# Side-chain changes in a minibinder against an Agenet domain-containing protein

Target, an Agenet domain-containing protein from Ranunculales: MSFKKGDSVEVHSNQEGFVGSYFAAKVVMPMGKNKYLVEYQTLVTDDDKKQMLQEVVNAREIRPTPPEILVPRFYLLDTVDVWDNDGWWVGRVNFRPTLKEYSVYFESTGEEIDYPYHNMRLHQEWENGKWYPSPRHNVVSYSRDS

Starting binder, a 70-residue minibinder: MSEVITREEAREEFVRALRPLLDEARRQGIEGPPSELYERFSPALERQLPPQVFYMMKPFGRQFIAELLR

In silico complex, binder last:
Amino acid sequence: MSFKKGDSVEVHSNQEGFVGSYFAAKVVMPMGKNKYLVEYQTLVTDDDKKQMLQEVVNAREIRPTPPEILVPRFYLLDTVDVWDNDGWWVGRVNFRPTLKEYSVYFESTGEEIDYPYHNMRLHQEWENGKWYPSPRHNVVSYSRDS
Amino acid sequence: MSEVITREEAREEFVRALRPLLDEARRQGIEGPPSELYERFSPALERQLPPQVFYMMKPFGRQFIAELLR
Repeated sequence: MSFKKGDSVEVHSNQEGFVGSYFAAKVVMPMGKNKYLVEYQTLVTDDDKKQMLQEVVNAREIRPTPPEILVPRFYLLDTVDVWDNDGWWVGRVNFRPTLKEYSVYFESTGEEIDYPYHNMRLHQEWENGKWYPSPRHNVVSYSRDS
Repeated sequence: MSEVITREEAREEFVRALRPLLDEARRQGIEGPPSELYERFSPALERQLPPQVFYMMKPFGRQFIAELLR
């Protein structure tokens, strides 16, 4: 799989601290040896100057921007990506406290945080040039009783 | 041309600054979930770290704290 200048990608890593995050970037140029210089769309080097971060990454650390999968709602145990802190963070839907929000559990931190539908997308895996959406069980998310 | 730093290099520097802050909080009996601890430490980290390192690693601070607590 090869990428070219201008391609929209997402950067990820299996290293501790970074697992379960995806950050949008554009390919600046191939660097040879399966490496690419990318420019992040949200990560900066200085808050005041708004200079976008650039990083040399391995091809295995990038994927194309995933296709949109529009669903009317999320269900209990759906694996989702949540937009927060300038990136996408993988979590699992635990329950639905309101009609417009979902509670999402993040295994990496042990935290459960509420997010609106519009900050969420179904999680997808990129393998061997193909997209694999996470399995769905069509189970209604539970509201917590008082 | 600006120097390019990797996330791995920035993580090492960030965690090195974070660890003493977490150790001191634990000695003082300060507890909480990673998000609350990070909000407490973030101003000190911003002052101590080069801006490039701080802003690159800022989104990951909660996860770094969670790893150090394990």

The site centered on the target's Phe18, Phe23 and Trp89, next to a loop running from Gln15 to Gly20. Acidic target residues surrounded this aromatic patch, including Glu16, Asp46, Asp47, Glu55, Asp84 and Glu111. The binder's third helix lay across the patch, its first helix met target Phe18 and Glu55, and its second touched target Glu111.

All structures were computed, and every statement about binding is a prediction drawn from a modeled interface, not a measurement. Each step was made on the best design so far, called the reference, and compared with it.

## Step 1: R62E

R62E lowered predicted affinity. Binder Arg62, on the third helix, had formed a salt bridge with target Asp84, whereas Glu62 could not be placed reliably. Reversing the charge beside an acidic patch probably replaced attraction with repulsion.

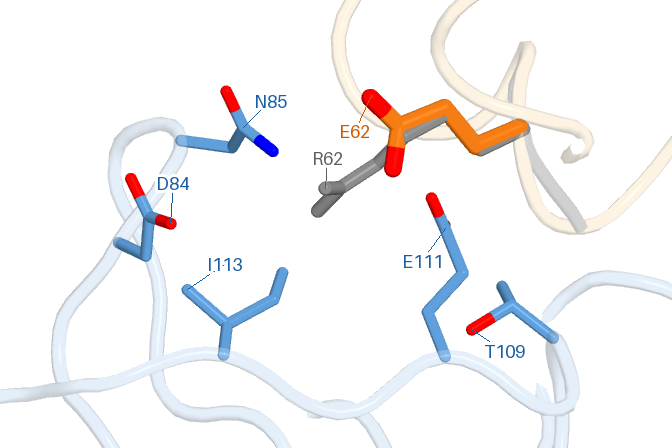
R62E near target Asp84 and Glu111, with the old side chain in gray, the new one in orange and target residues in blue. Here and below, any dashes link polar atoms that lie close in one sampled model; the text goes by what most predictions agree on, which may be fewer bonds.

## Step 2: S35D

Predicted affinity was lower with S35D. On the binder's second helix, Ser35 had hydrogen-bonded to target Glu111 through both backbone and side chain. Asp35 lost those bonds and brought a negative charge close to the glutamate, the likely cause of the decline. A new salt bridge from binder Arg62 to that glutamate did not compensate.

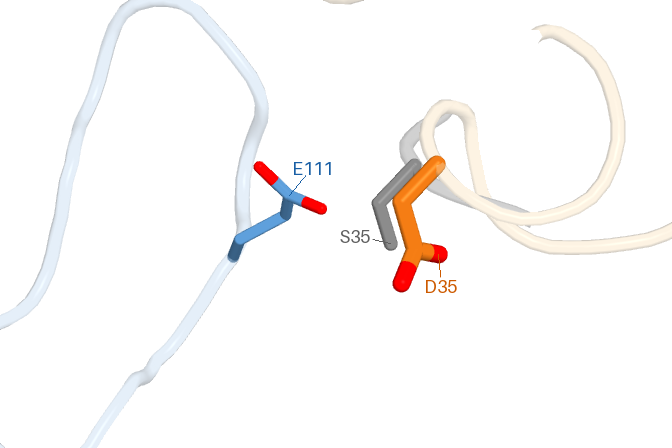
S35D beside target Glu111.

## Step 3: S35V/F60Y/R70H

Together, S35V/F60Y/R70H gave lower predicted affinity. Binder Val35, with no hydroxyl, only grazed target Glu111, and His70 lost the hydrogen bond that the terminal arginine had made to the backbone of target Ser108. Binder Tyr60 still rested against target Phe18, Phe23 and Trp89, as phenylalanine had. The missing polar contacts were a plausible cause, though no change was isolated.

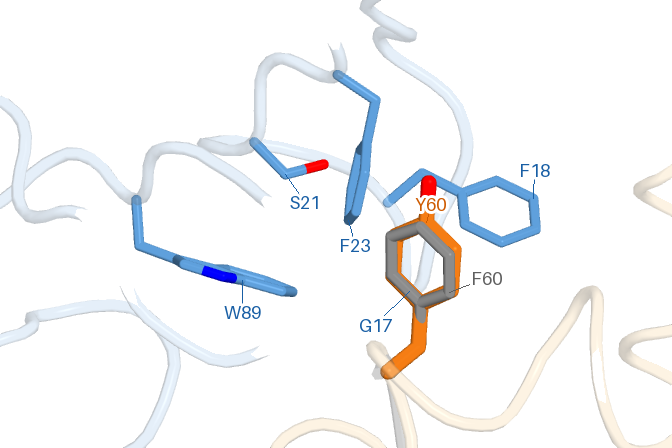
F60Y among target Phe18, Phe23 and Trp89.

## Step 4: R7N/S35K/Q63V

Predicted affinity fell sharply with R7N/S35K/Q63V. The changes removed the side chains behind binder Arg7's salt bridge to target Glu55, Ser35's hydrogen bond to target Glu111 and Gln63's to target Ser108. None of the replacements had a dependable modeled position, so the loss could not be divided among them.

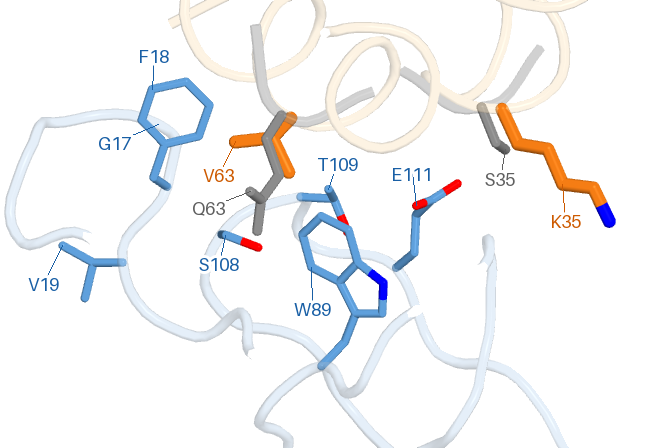
Q63V and S35K with target Gly17, Trp89, Ser108 and Glu111.

## Step 5: T6F/E8D/R11I

T6F/E8D/R11I, at the start of the binder's first helix, also left predicted affinity much lower. Binder Thr6 had only brushed target Glu55, Glu8 had hydrogen-bonded to target Gln15, and Arg11 had lain against target Phe18 while bonding to the Glu16 backbone. Isoleucine cannot donate that side-chain bond, but the new residues' positions were too uncertain to confirm a cause.

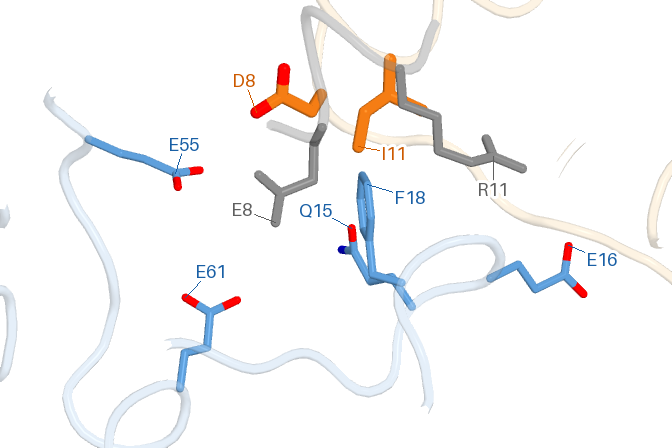
E8D and R11I near target Gln15, Glu16 and Phe18, with the variant laid onto the earlier design's pose.

## Step 6: P34D/F60E/F64Y

A large drop in predicted affinity followed P34D/F60E/F64Y. Binder Pro34 had leaned on target Glu111, Phe60 on the aromatic patch, and Phe64 on target Gly17 and Phe18. The replacements found no reliable placement. One carboxylate beside a glutamate and another among aromatic rings could each have been costly.

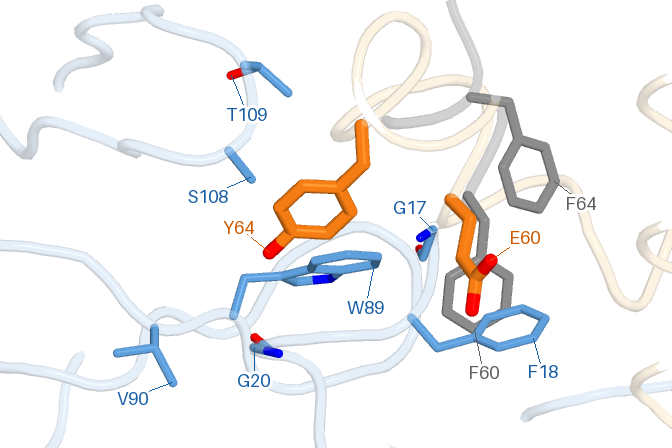
F60E and F64Y near target Gly17, Phe18 and Trp89, with the variant overlaid on the earlier design's pose.

## Step 7: Q63R

Q63R made predicted affinity much higher. Binder Gln63, on the third helix, had touched target Gly17, Trp89 and Ser108 and hydrogen-bonded to the serine. Arg63 kept the tryptophan and serine contacts and added hydrogen bonds to the backbone of target Gly17 and Val19. Arginine's reach and multiple donors probably suited the loop's exposed carbonyls.

Elsewhere, binder Pro51 met target Asp46, Pro59 met target Trp89, and Arg62 paired with target Glu111. This design became the reference.

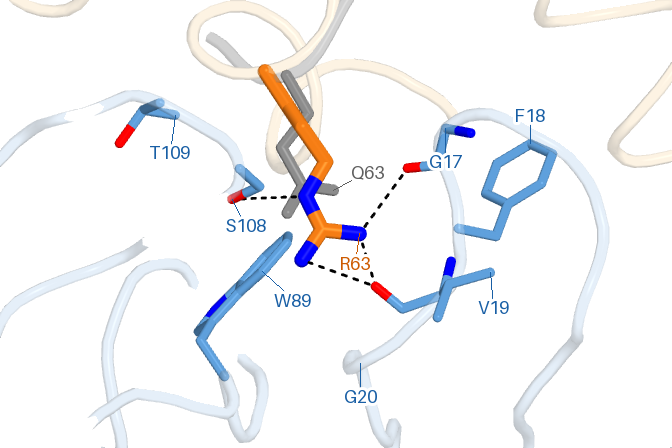
Q63R with target Gly17, Val19, Trp89 and Ser108.

## Step 8: M56L

With M56L, predicted affinity was lower. Binder Leu56, on the third helix, kept methionine's contact with target Leu53 and added target Tyr40, so local packing did not explain the result. However, binder Arg7 lost a salt bridge to target Glu61, Pro51 left target Asp46, and Gln52 lost its backbone hydrogen bond with target Thr45. The branched side chain may have altered how the helix sat.

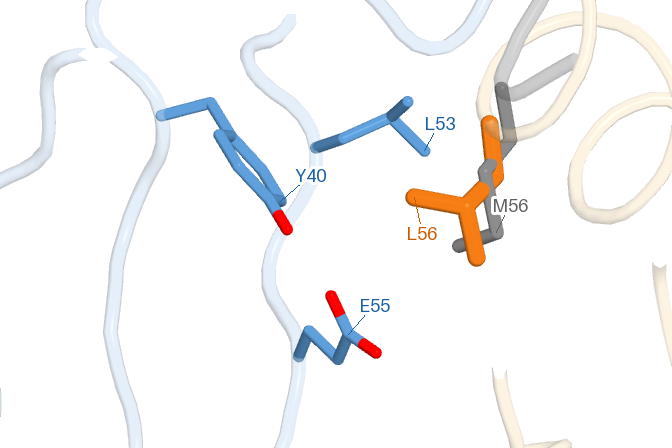
M56L beside target Tyr40, Leu53 and Glu55.

## Step 9: F60I/E67D

Predicted affinity was far lower for F60I/E67D. Binder Phe60 had nestled among target Phe18, Ser21, Phe23 and Trp89, while Glu67 had hydrogen-bonded to the target Gly17 backbone despite lying near acidic Glu16. Neither new residue could be located with confidence. Both are shorter and less inclined to form helix, which may have mattered.

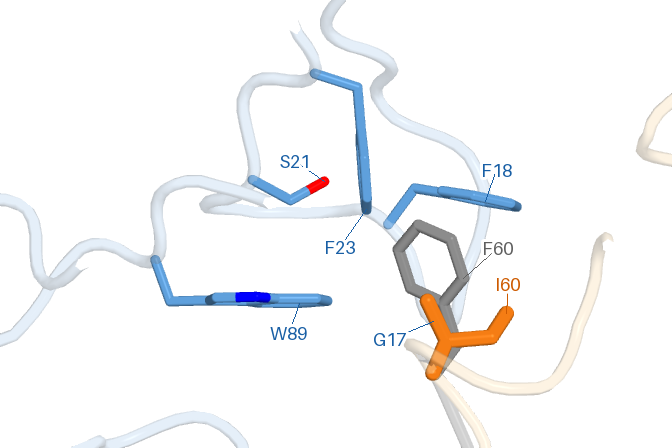
F60I with target Phe18, Ser21, Phe23 and Trp89.

## Step 10: R11Y/M57F/F60M

R11Y/M57F/F60M reduced predicted affinity greatly. Binder Arg11, Met57 and Phe60 had all touched target Phe18, so the surface around that ring was remade at once. The replacements had no trustworthy arrangement, leaving the individual effects unknown.

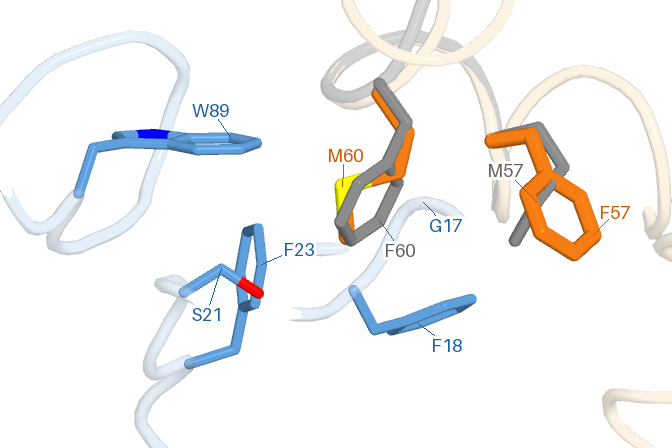
F60M and M57F near target Phe18, Phe23 and Trp89.

## Step 11: F60M/E67W

F60M/E67W brought a steep fall in predicted affinity. Binder Met60 still reached target Phe18, Phe23 and Trp89, though not Ser21. Binder Trp67 lay against target Glu16, removing the like-charge pairing but also the hydrogen bond to target Gly17. Binder Arg62 gained a salt bridge to target Asp84, while Pro59 left target Trp89 and other contacts lapsed. Either change could have been responsible.

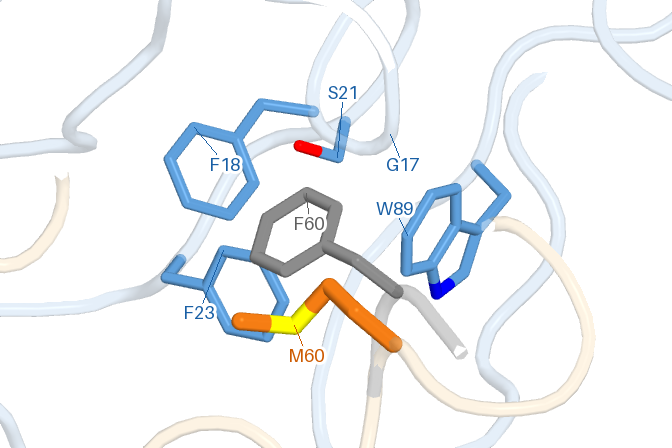
F60M against target Phe18, Phe23 and Trp89.

## Step 12: E8R

The single change E8R lowered predicted affinity. In the reference, binder Glu8 made only a glancing contact with target Gln15, and Arg8 sat more closely against it without forming a salt bridge. Some packing was gained elsewhere, but the contacts lost in step 8 disappeared again. Why was unclear, although positive charge alone evidently did not suffice on this acidic surface.

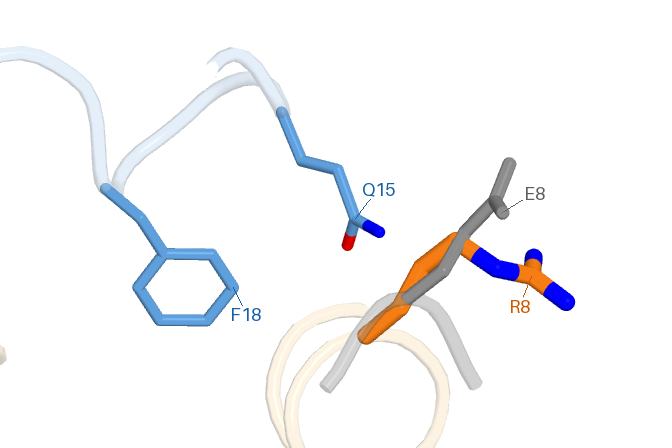
E8R near target Gln15 and Phe18.

## Step 13: R11Y/M56L

Predicted affinity came out lower for R11Y/M56L. Binder Tyr11 stayed against target Phe18 but lost arginine's bond to the Glu16 backbone, and Leu56 still touched target Leu53. The losses elsewhere matched those of M56L alone, so the tyrosine's own effect remained uncertain.

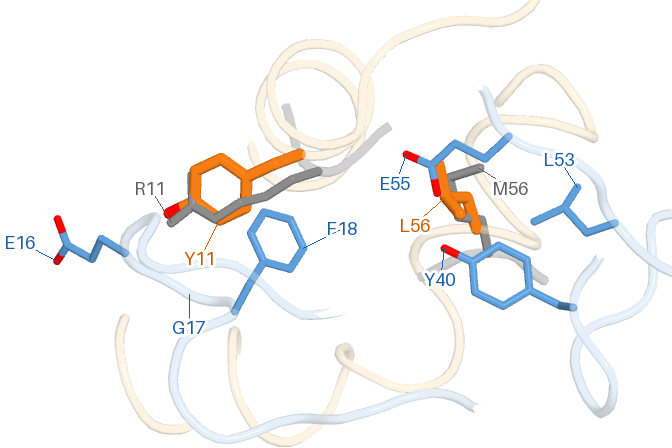
M56L and R11Y with target Glu16, Phe18 and Leu53.

## Step 14: R7L/E46M

R7L/E46M led to lower predicted affinity. Binder Leu7 retained contact with target Phe18 and Glu55, including the backbone bond to the latter, and added target Leu43 and Leu53. It gave up arginine's salt bridges to target Glu55 and Glu61 and its bond to the His12 backbone. Binder position 46 had no lasting target contact as either residue. The extra nonpolar packing may not have repaid the polar losses, though the changes were not separated.

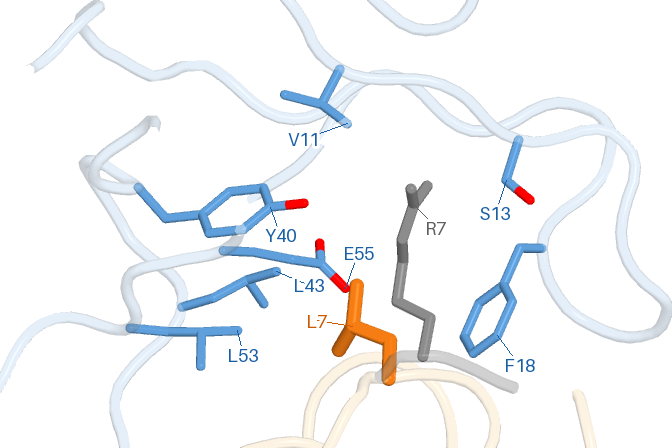
R7L among target Phe18, Leu43, Leu53 and Glu55.

## Step 15: R62M/R70E

Predicted affinity declined with R62M/R70E. Binder Met62 lost the salt bridge to target Glu111 and only skimmed that residue, Asn85 and Thr109. Binder Arg70 had been in marginal contact with target Glu107, and Glu70 had no persistent partner. As in step 1, removing positive charge from this acidic edge was a likely cost.

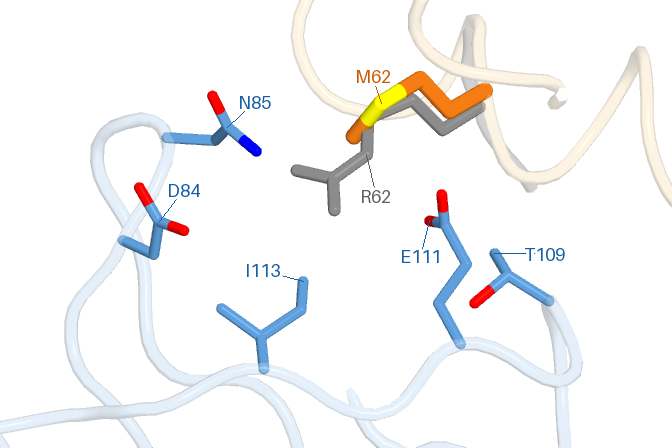
R62M near target Asp84, Asn85, Thr109 and Glu111.

## Step 16: P59N

P59N gave lower predicted affinity. Binder Pro59, on the third helix, had fitted against target Phe23, Asn85 and Trp89. Asn59 hydrogen-bonded to the Asn85 backbone but left both aromatic rings, and binder Arg62 lost its salt bridge to target Glu111. Proline's compact nonpolar ring probably suited this spot better than an amide.

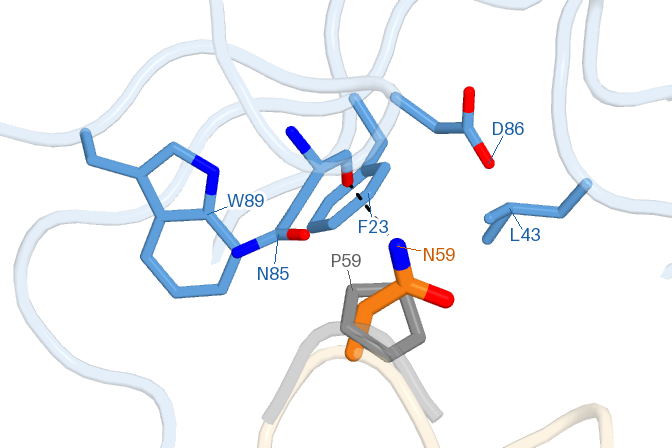
P59N with target Phe23, Asn85 and Trp89.

## Step 17: Q52N/F60A

Predicted affinity was higher with Q52N/F60A. Binder Asn52 preserved the backbone-to-backbone hydrogen bond with target Thr45. Binder Ala60 touched only target Gly17 and Phe18, giving up Ser21, Phe23 and Trp89. Binder Arg7 moved away from target Phe18 and Glu61 and bonded to Gln15, while Pro33 met target Glu111.

These contacts did not readily explain the gain, and neither change could be credited alone. The result did show that a large side chain at binder position 60 was not indispensable. This design became the reference.

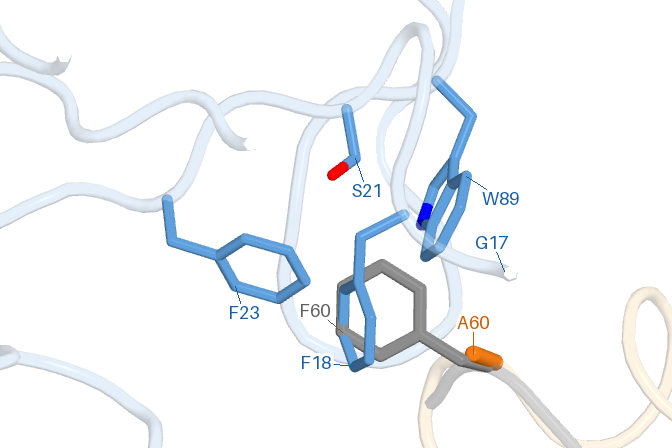
F60A with target Gly17, Phe18, Phe23 and Trp89.

## Step 18: E3R/Y38R/A60F

E3R/Y38R/A60F raised predicted affinity. Binder Glu3, in the N-terminal loop, had made no steady contact. Arg3 formed a salt bridge with target Glu39, lay along Thr45, Gln51 and Gln54, and bonded to the Met52 backbone. The backbones of binder Arg3 and Ile5 also paired with target Gln54, on a strand.

On the binder's second helix, Arg38 hydrogen-bonded to target Asn85, where tyrosine had lacked a partner. Binder Phe60 regained the aromatic patch, and Arg7 exchanged target Gln15 for the His12 backbone. The wider interface plausibly accounted for the gain, though each change's share was unknown. All three were carried forward.

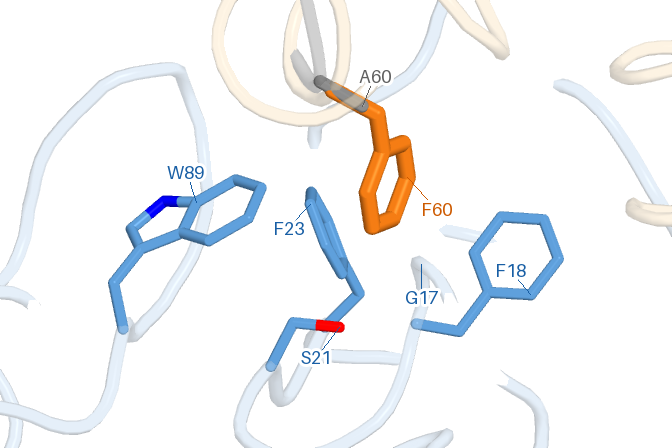
A60F among target Phe18, Ser21, Phe23 and Trp89.

## The final design

The design from step 18 was the best overall: MSRVITREEAREEFVRALRPLLDEARRQGIEGPPSELRERFSPALERQLPPNVFYMMKPFGRRFIAELLR

It differed from the start by E3R/Y38R/Q52N/Q63R, with phenylalanine restored at position 60. Its predicted affinity was much higher than the starting binder's, and its interface was modeled with confidence.

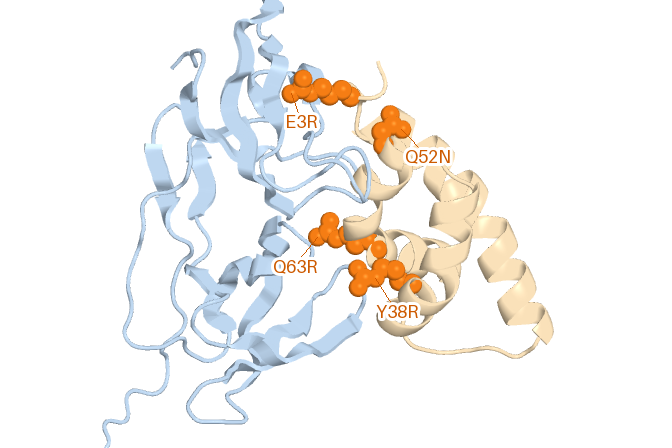
The final complex, with the target in pale blue, the binder in pale orange and side chains that differ from the start as orange spheres.

## What this target wants from a binder

The predictions favored arginines with specific partners around a nonpolar center. The clearest case was binder Arg63, whose long donor side chain reached the target's Gly17 to Gly20 backbone. Binder Arg62 suited target Asp84 or Glu111. Support for binder Arg7 near target Glu55, Arg11 at the Glu16 backbone, Arg3 at Glu39 and Arg38 at Asn85 came only from combined changes.

In the center, the predictions favored proline over asparagine at binder position 59 and methionine over leucine at 56. Binder Phe60 covered the target's aromatic patch in the best design, although alanine also appeared in an improved one. At the edges, the best design kept the small hydroxyl of binder Ser35 at target Glu111 and made backbone hydrogen bonds to target Thr45 and Gln54.

The predictions disfavored acidic residues at binder positions 35 and 62, arginine without an acidic partner at position 8, and trading the contact of position 59 with target Phe23 and Trp89 for a hydrogen bond.